# A nanobody interface on a Faecalibacterium Fic family protein

An aspartate sits at the centre of this site on a Fic family protein from Faecalibacterium, a negative charge on a helix beside a patch of aromatic and aliphatic side chains. The binder is a 124-residue nanobody (VHH), numbered sequentially rather than by an antibody scheme. All structures and binding outcomes here are computer predictions, not measurements.

Target sequence, possibly a single domain: MEPAEPSCDGAQTDLLSYCTVPRIRQEIAAFLGIKTASYAIRQYVLPLVETSKLKMTIPDRPGSPRQTYYKARVFGQSKITACQSYWTGRLFA

Starting nanobody: QVQLVESGGGLVQAGGSLRLSCAASERTSSIAVMGWFRQAPGKEREFVAAILWDFGRTDYADSVKGRFTISRDNNKNTISLQMNSLKPEDTAVYYCAAAKAVLGRRRPERYQHWGQGTQVTVSS

Predicted structure:
């Protein structure tokens, strides 16, 4: 297994840019320069999936050999939270 | 086969500016990063700056951050290094390099293609 670069934020940002189109595991590993695709996915991709920054094209079968990963539309845009709620004063204004 | 050709080196007074250019003979899908390294006499080759080829994201050595700017020129297969506020310690041979992958881009052994270098001399 290859260790991560000292700048972990850099690797995540690079990967998000690369995945603006869907990418298979082997493409991601090659882009990062990691020989073992499973290591690349576990160390760099899964944290981004867990935080909804990347999505899977086959989410119901995470281990699918045809799985691809792509940048989520919601990154920076769809973080609509309770602050849009009915209680923001628009009702009473 | 990718060939890299640097230009723009020369002699300049401290505080001055130079712009280096590096032309790649072709764009290939296998190139992920281009960068600049430098080597002063008696010293190891050191990282200066890198840019992700398709995305424009940049990385700089601390010693040049804020003074040097790496950029990609309008799909002409060229990167540039704008060097401002030059100091005598910036004197070195500057090398353009290209790598297939983005991790480890500060380490010269991760780069597969190298230019021949261009001399930059900063006089006091």

In the starting model, the target's Asp14 forms salt bridges with the binder's Arg57 and Arg105 and touches its Leu52 and Val102. Binder Val102 and Leu103, in CDR3, make backbone hydrogen bonds with target Phe31 and Leu32, respectively. Each variant is compared with the baseline, the best design up to that point. Substitutions always refer to the binder.

## The CDR3 flank and the aromatic patch

G104S/R107D, both in CDR3, is predicted to be deleterious. In the baseline, binder Gly104 only grazes target Glu5 and binder Arg107 has no stable partner, yet the variant cannot be placed reliably. The contacts do not explain this, although reduced backbone freedom or the charge reversal could contribute.

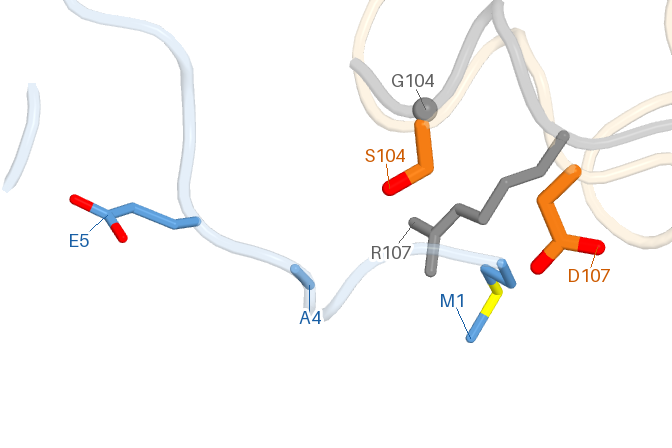
G104S/R107D near target Met1, Ala4 and Glu5, with old side chains in gray, new ones in orange and target residues in blue. Each close-up shows one of several predicted models, with close polar atoms joined by dashes; some don't hold up in repeat predictions, and the text doesn't count them.

With A32F/F55Y, in CDR1 and CDR2, predicted binding is stronger. Binder Ala32 has no steady contact, whereas Phe32 reaches target Tyr18 and Phe31. Binder Tyr55 keeps the packing on target Ser17 and Tyr18 but gives up Phe31, and binder Val102 loses Asp14. The added ring plausibly covers more of the aromatic patch, though neither substitution is tested alone. This variant becomes the baseline.

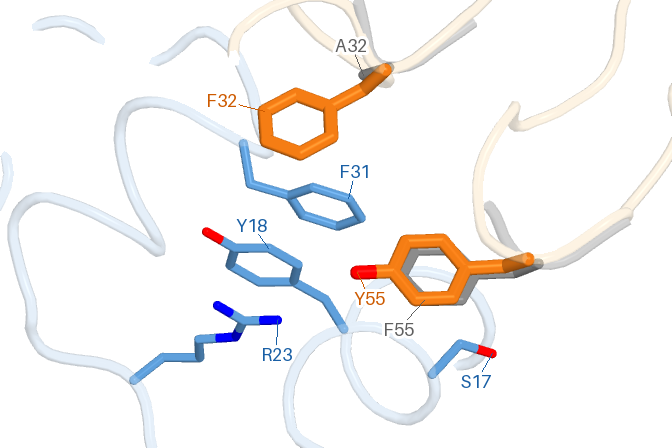
A32F/F55Y beside target Ser17, Tyr18, Arg23 and Phe31.

## The surface around target Asp14 and Leu32

V102I/R110S, in CDR3, gives weaker predicted binding. Binder Ile102 retains valine's contacts and adds target Asp14, but Ser110 loses arginine's hydrogen bond to the target Gly33 backbone. Binder Arg57 also leaves target Thr13, and Leu103 leaves Ala11. The cost could come from either substitution.

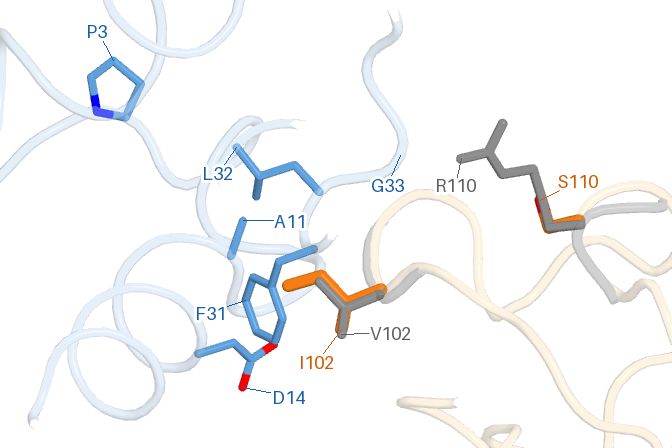
V102I/R110S with target Asp14, Phe31, Leu32 and Gly33.

Y55F/V102L, in CDR2 and CDR3, is predicted to be strongly deleterious. No dependable binding mode remains. Phe55 is compatible with a defined interface in the starting design, so suspicion falls on Leu102, which branches farther from the backbone than valine and may fit poorly against target Phe31 and Leu32.

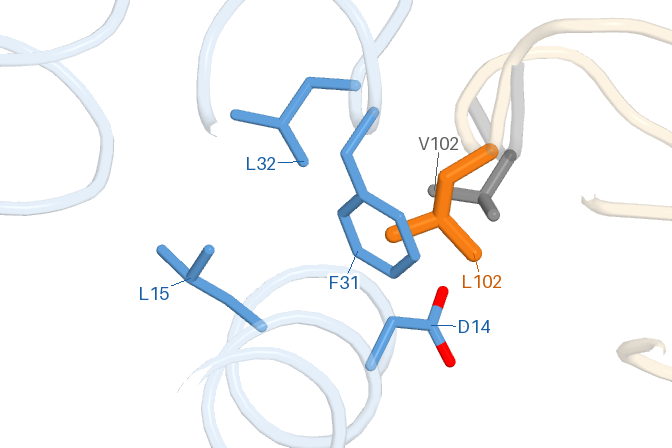
V102L superimposed on the earlier pose, with target Asp14, Leu15, Phe31 and Leu32.

For R57H/V102L, in CDR2 and CDR3, predicted binding is much weaker. The model again finds no reliable arrangement. Baseline Arg57 pairs with target Asp14, rests on Thr13 and hydrogen-bonds to the Gly10 backbone, a combination that the shorter, mostly neutral histidine is unlikely to reproduce. Leu102 may also account for the result.

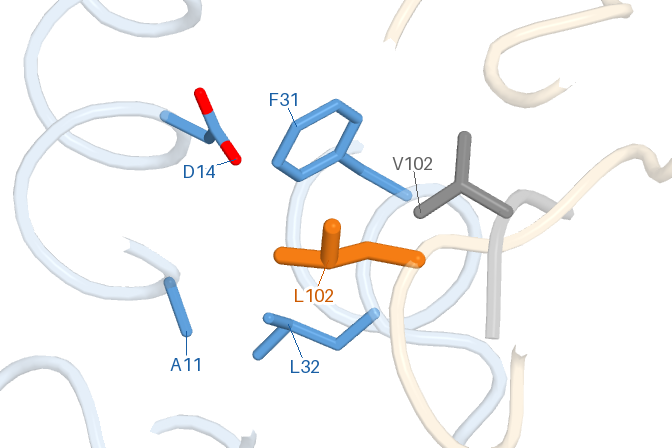
V102L among target Ala11, Asp14, Phe31 and Leu32.

R57E/L103I, in CDR2 and CDR3, carries a large predicted penalty. The binder's position becomes uncertain. Glu57 would put a negative charge beside target Asp14, and Ile103 reshapes a side chain that nestles among target Ala11, Leu32, Ile34 and Tyr44. Repulsion and poor packing are both plausible.

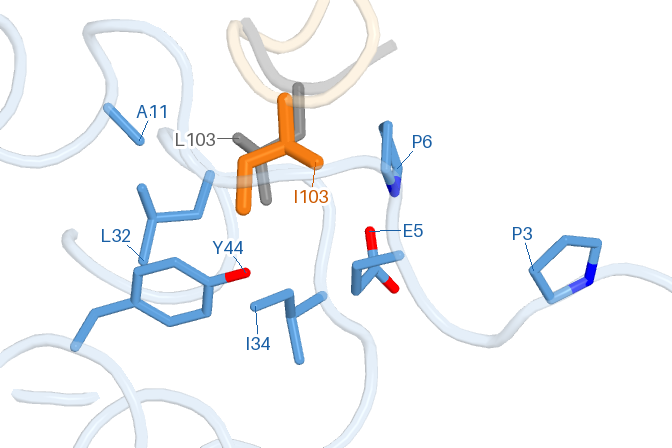
L103I with target Ala11, Leu32, Ile34 and Tyr44.

The CDR3 pair A101P/R110N is predicted to weaken binding sharply. No well-defined complex emerges. Binder Ala101 only skims target Ala30 through Gly33, but proline here could distort the adjoining hydrogen-bonded backbone. Asn110 is probably too short to reach target Gly33 as arginine does.

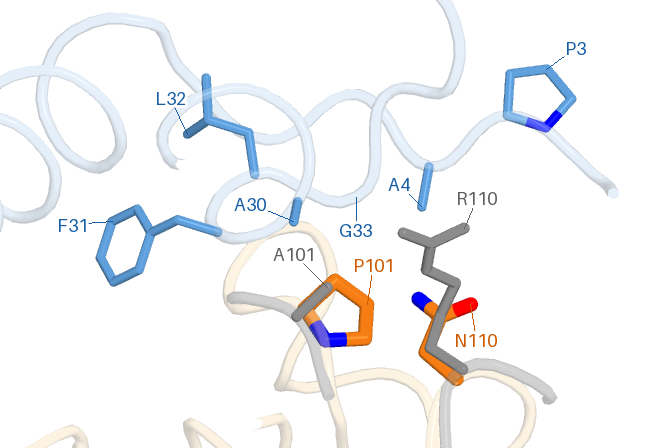
A101P/R110N near target Ala30, Phe31, Leu32 and Gly33.

V102P/R105K, also in CDR3, is predicted to be highly deleterious. Its placement is unresolved. Proline lacks an amide hydrogen and restricts the chain, which could disrupt the backbone pairing with target Phe31. Lys105 preserves the charge facing target Asp14 but not arginine's flat, branched bonding group.

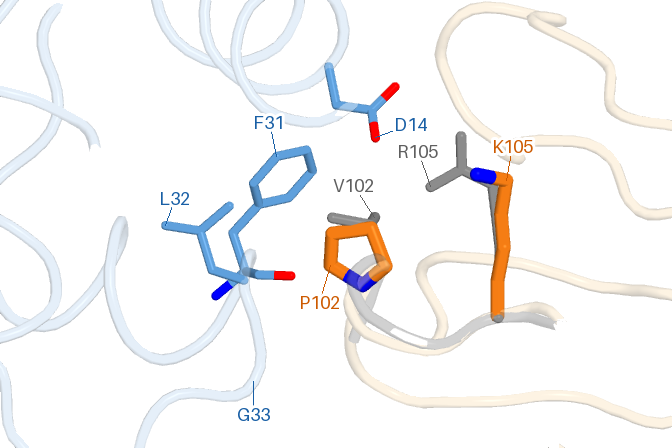
V102P/R105K overlaid on the earlier pose, with target Asp14, Phe31, Leu32 and Gly33.

## The aromatic rings and the loop at target Gly33

With F32Y/Y55F, in CDR1 and CDR2, predicted binding is weaker. Binder Tyr32 keeps the contacts with target Tyr18 and Phe31. Binder Phe55 stays on target Ser17 but trades Tyr18 for Phe31, and binder Leu103 loses Ala11. In effect a hydroxyl moves between rings, and the contacts give no clear reason for the cost.

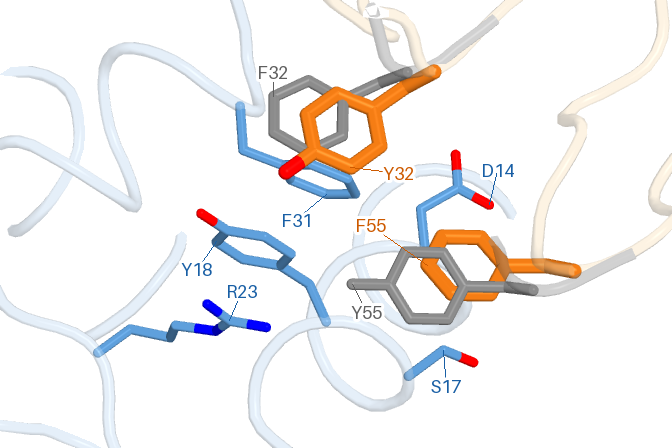
F32Y/Y55F against target Ser17, Tyr18, Arg23 and Phe31.

R57I/L103Q, in CDR2 and CDR3, leads to far weaker predicted binding. The complex is no longer modelled with confidence. Ile57 cannot form a salt bridge with target Asp14, while Gln103 brings a polar amide to the hydrophobic surface around target Leu32 and Ile34. Either mismatch could be responsible.

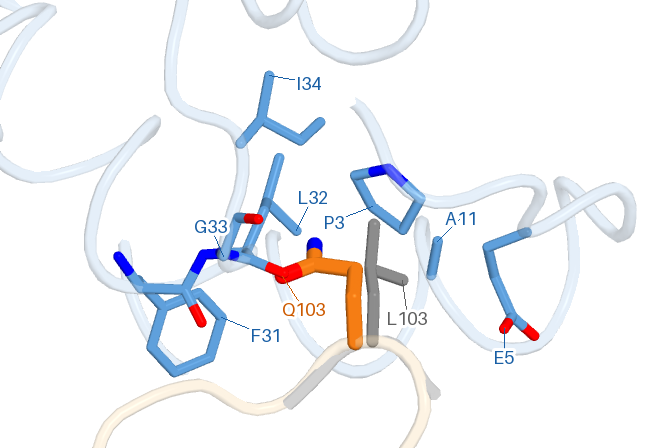
L103Q placed on the earlier pose, with target Ala11, Leu32 and Ile34.

K100E/R110K, in CDR3, is predicted to be beneficial. Binder Glu100, like the lysine before it, only brushes target Ala30. Lys110 gives up the hydrogen bond to target Gly33, so that bond appears dispensable, and binder Leu103 loses Ala11. These changes do not explain the gain, which may reflect the altered charge of the loop. The variant is the new baseline, in which binder Val102 again touches target Asp14 and Leu103 reaches Pro6.

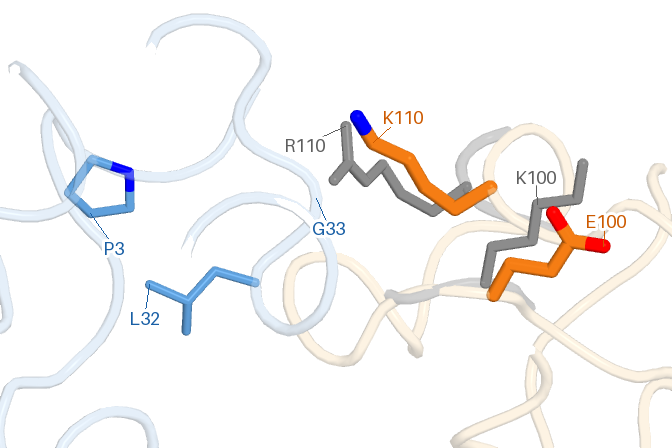
K100E/R110K near target Pro3, Leu32 and Gly33.

Y55L/V102P, in CDR2 and CDR3, is predicted to be strongly deleterious. No trustworthy pose is found. Leu55 removes the ring lying on target Ser17 and Tyr18, and Pro102 again threatens the backbone bond to target Phe31.

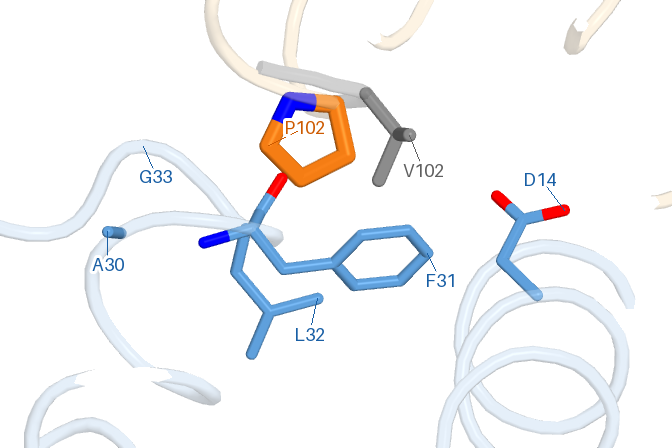
V102P mapped onto the earlier pose, with target Asp14, Phe31 and Leu32.

Predicted binding is weaker for F32P/Y55F, in CDR1 and CDR2. Binder Pro32 loses target Tyr18 and makes only marginal contact with Phe31. Binder Phe55 adds target Phe31 to Ser17 and Tyr18, yet the pair still falls short, consistent with a useful role for a ring at binder position 32.

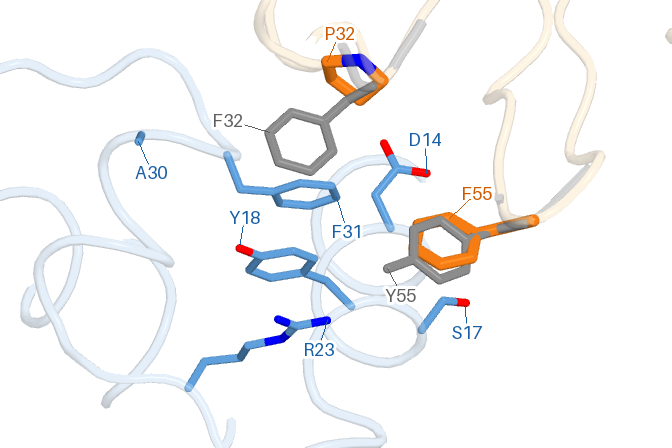
F32P/Y55F beside target Ser17, Tyr18, Ala30 and Phe31.

## CDR2 and the hydrophobic surface under CDR3

Y55D/L103P, in CDR2 and CDR3, greatly weakens predicted binding. The model cannot settle on an interface. Asp55 replaces aromatic packing on target Ser17 and Tyr18 with a small charged group. Pro103 would shorten the reach toward target Pro6, Ile34 and Tyr44 and could disturb the backbone bond to Leu32.

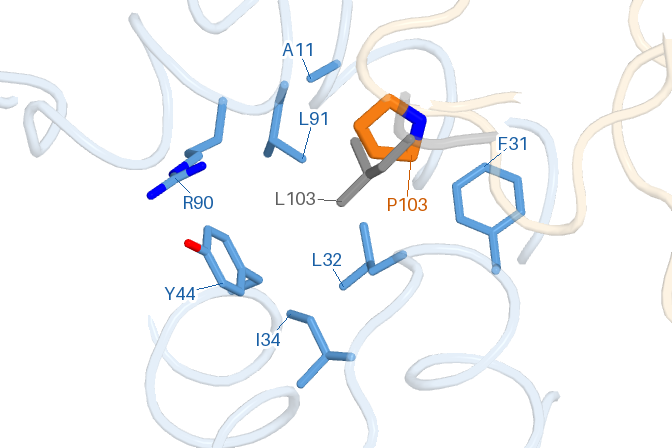
L103P with target Phe31, Leu32, Ile34 and Tyr44.

F32Y/Y55F, repeated on the current baseline, is predicted to be deleterious. This time all the ring contacts persist, binder Phe55 adds target Phe31, and binder Leu103 regains Ala11. More contacts therefore need not mean stronger predicted binding. The hydroxyl's location may matter, but its loss at one position cannot be separated from its addition at the other.

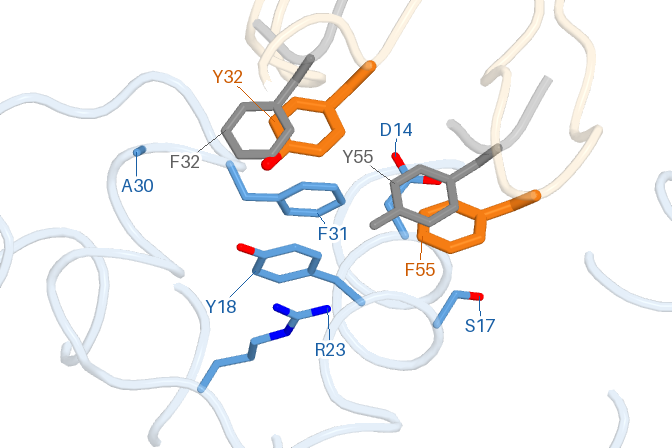
F32Y/Y55F with target Asp14, Ser17, Tyr18 and Phe31.

With L52N/L103Y, in CDR2 and CDR3, predicted binding is much weaker. The binder has no convincing placement. Asn52 puts a polar group where leucine rests against target Asp14, and the bulkier Tyr103 may not fit among target Leu32, Ile34 and Tyr44.

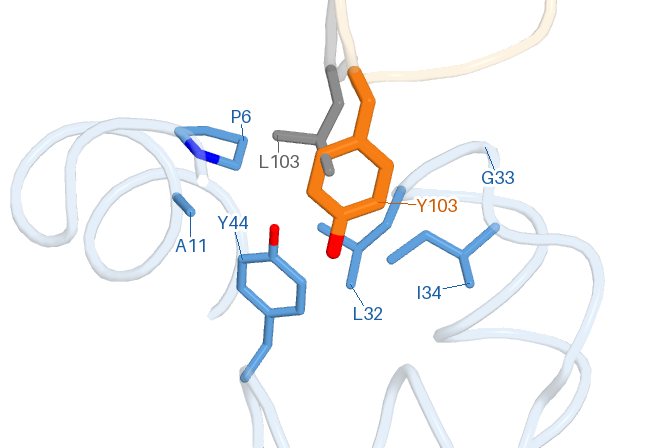
L103Y superimposed on the earlier pose, with target Pro6, Leu32, Ile34 and Tyr44.

Y55F/V102F, in CDR2 and CDR3, is predicted to be severely deleterious. Its binding mode is undetermined. Other designs containing Phe55 keep a defined interface, which suggests that Phe102 crowds the space valine occupies between target Asp14, Phe31 and Leu32.

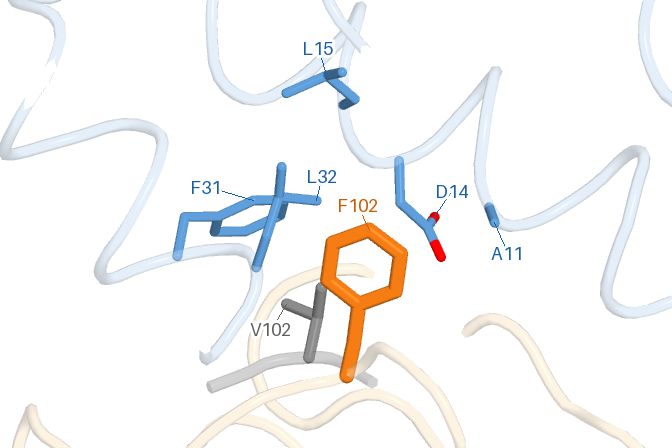
V102F among target Asp14, Leu15, Phe31 and Leu32.

For L52I/V102G, in CDR2 and CDR3, predicted binding drops steeply. No reliable complex is obtained. Gly102 removes the side chain lying on target Asp14, Phe31 and Leu32 and may loosen the loop, while Ile52 alters the shape presented to Asp14. Their effects are not separated.

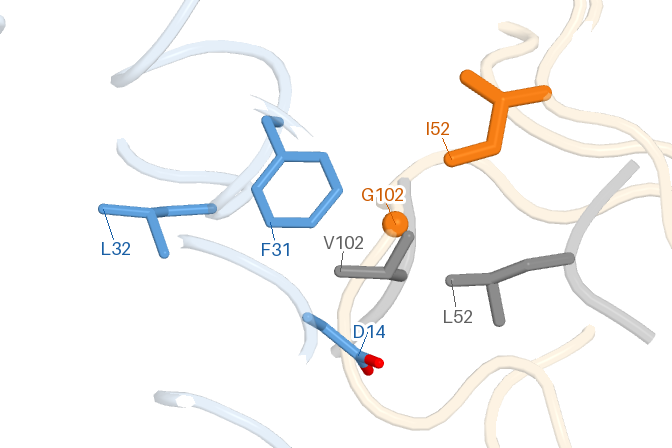
L52I/V102G near target Asp14, Phe31 and Leu32.

A101G/R106N, in CDR3, is predicted to be beneficial. Binder Gly101 skims target Ala30 through Gly33 just as alanine does, and neither Arg106 nor Asn106 has a lasting partner. The contacts leave the gain unexplained, though added flexibility or reduced positive charge might help the loop settle. This variant becomes the baseline.

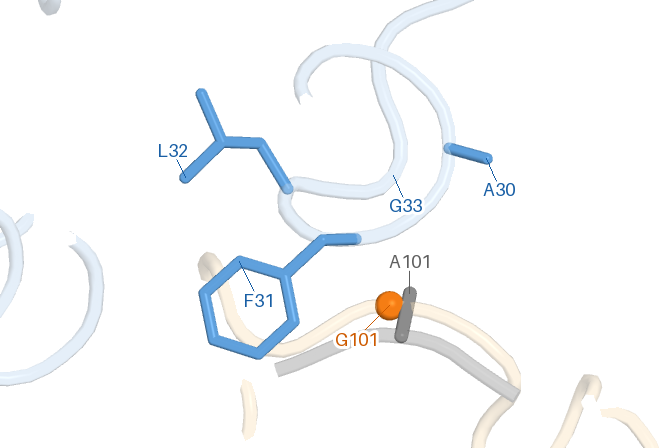
A101G alongside target Ala30, Phe31, Leu32 and Gly33.

## The assembled interface

The best design carries A32F/F55Y/K100E/A101G/R106N/R110K. Its predicted binding is far stronger than that of the starting nanobody, and its interface is modelled with confidence.

Final nanobody: QVQLVESGGGLVQAGGSLRLSCAASERTSSIFVMGWFRQAPGKEREFVAAILWDYGRTDYADSVKGRFTISRDNNKNTISLQMNSLKPEDTAVYYCAAAEGVLGRNRPEKYQHWGQGTQVTVSS

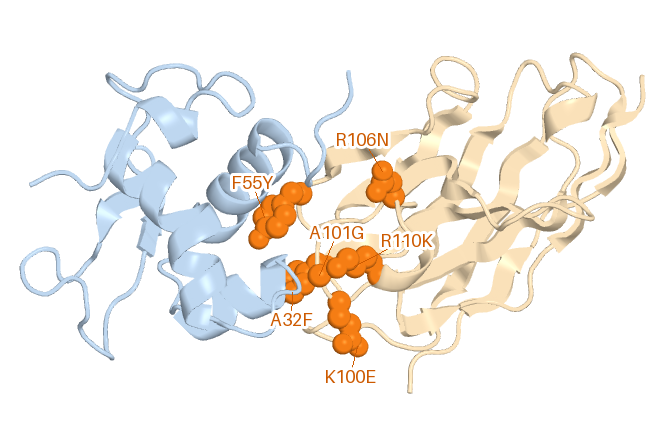
The final complex, with the target in pale blue, the binder in pale orange and side chains that differ from the start as orange spheres.

## What the predictions favor

The predictions favor a CDR3 backbone paired with target Phe31 and Leu32, carrying a compact valine at binder position 102 and a leucine at 103 that reaches target Leu32, Ile34 and Tyr44. Around target Asp14, they favor binder Arg57 and Arg105 for salt bridges and Leu52 for packing. The aromatic patch is best served by binder Phe32 on target Tyr18 and Phe31, together with binder Tyr55, which in the final model covers Ser17, Tyr18 and Phe31.

The neighbouring CDR3 positions allow more change. Binder Glu100, Gly101, Asn106 and Lys110 accompany predicted gains without forming firm contacts, and the final design does without the hydrogen bonds to target Gly10 and Gly33.

The predictions disfavor proline at binder positions 101 to 103, enlarging or removing the Val102 side chain, replacing Leu103, losing the positive charge at 57, and moving the hydroxyl from ring 55 to ring 32. Because every variant combines substitutions, these preferences are inferences from pairs rather than isolated effects.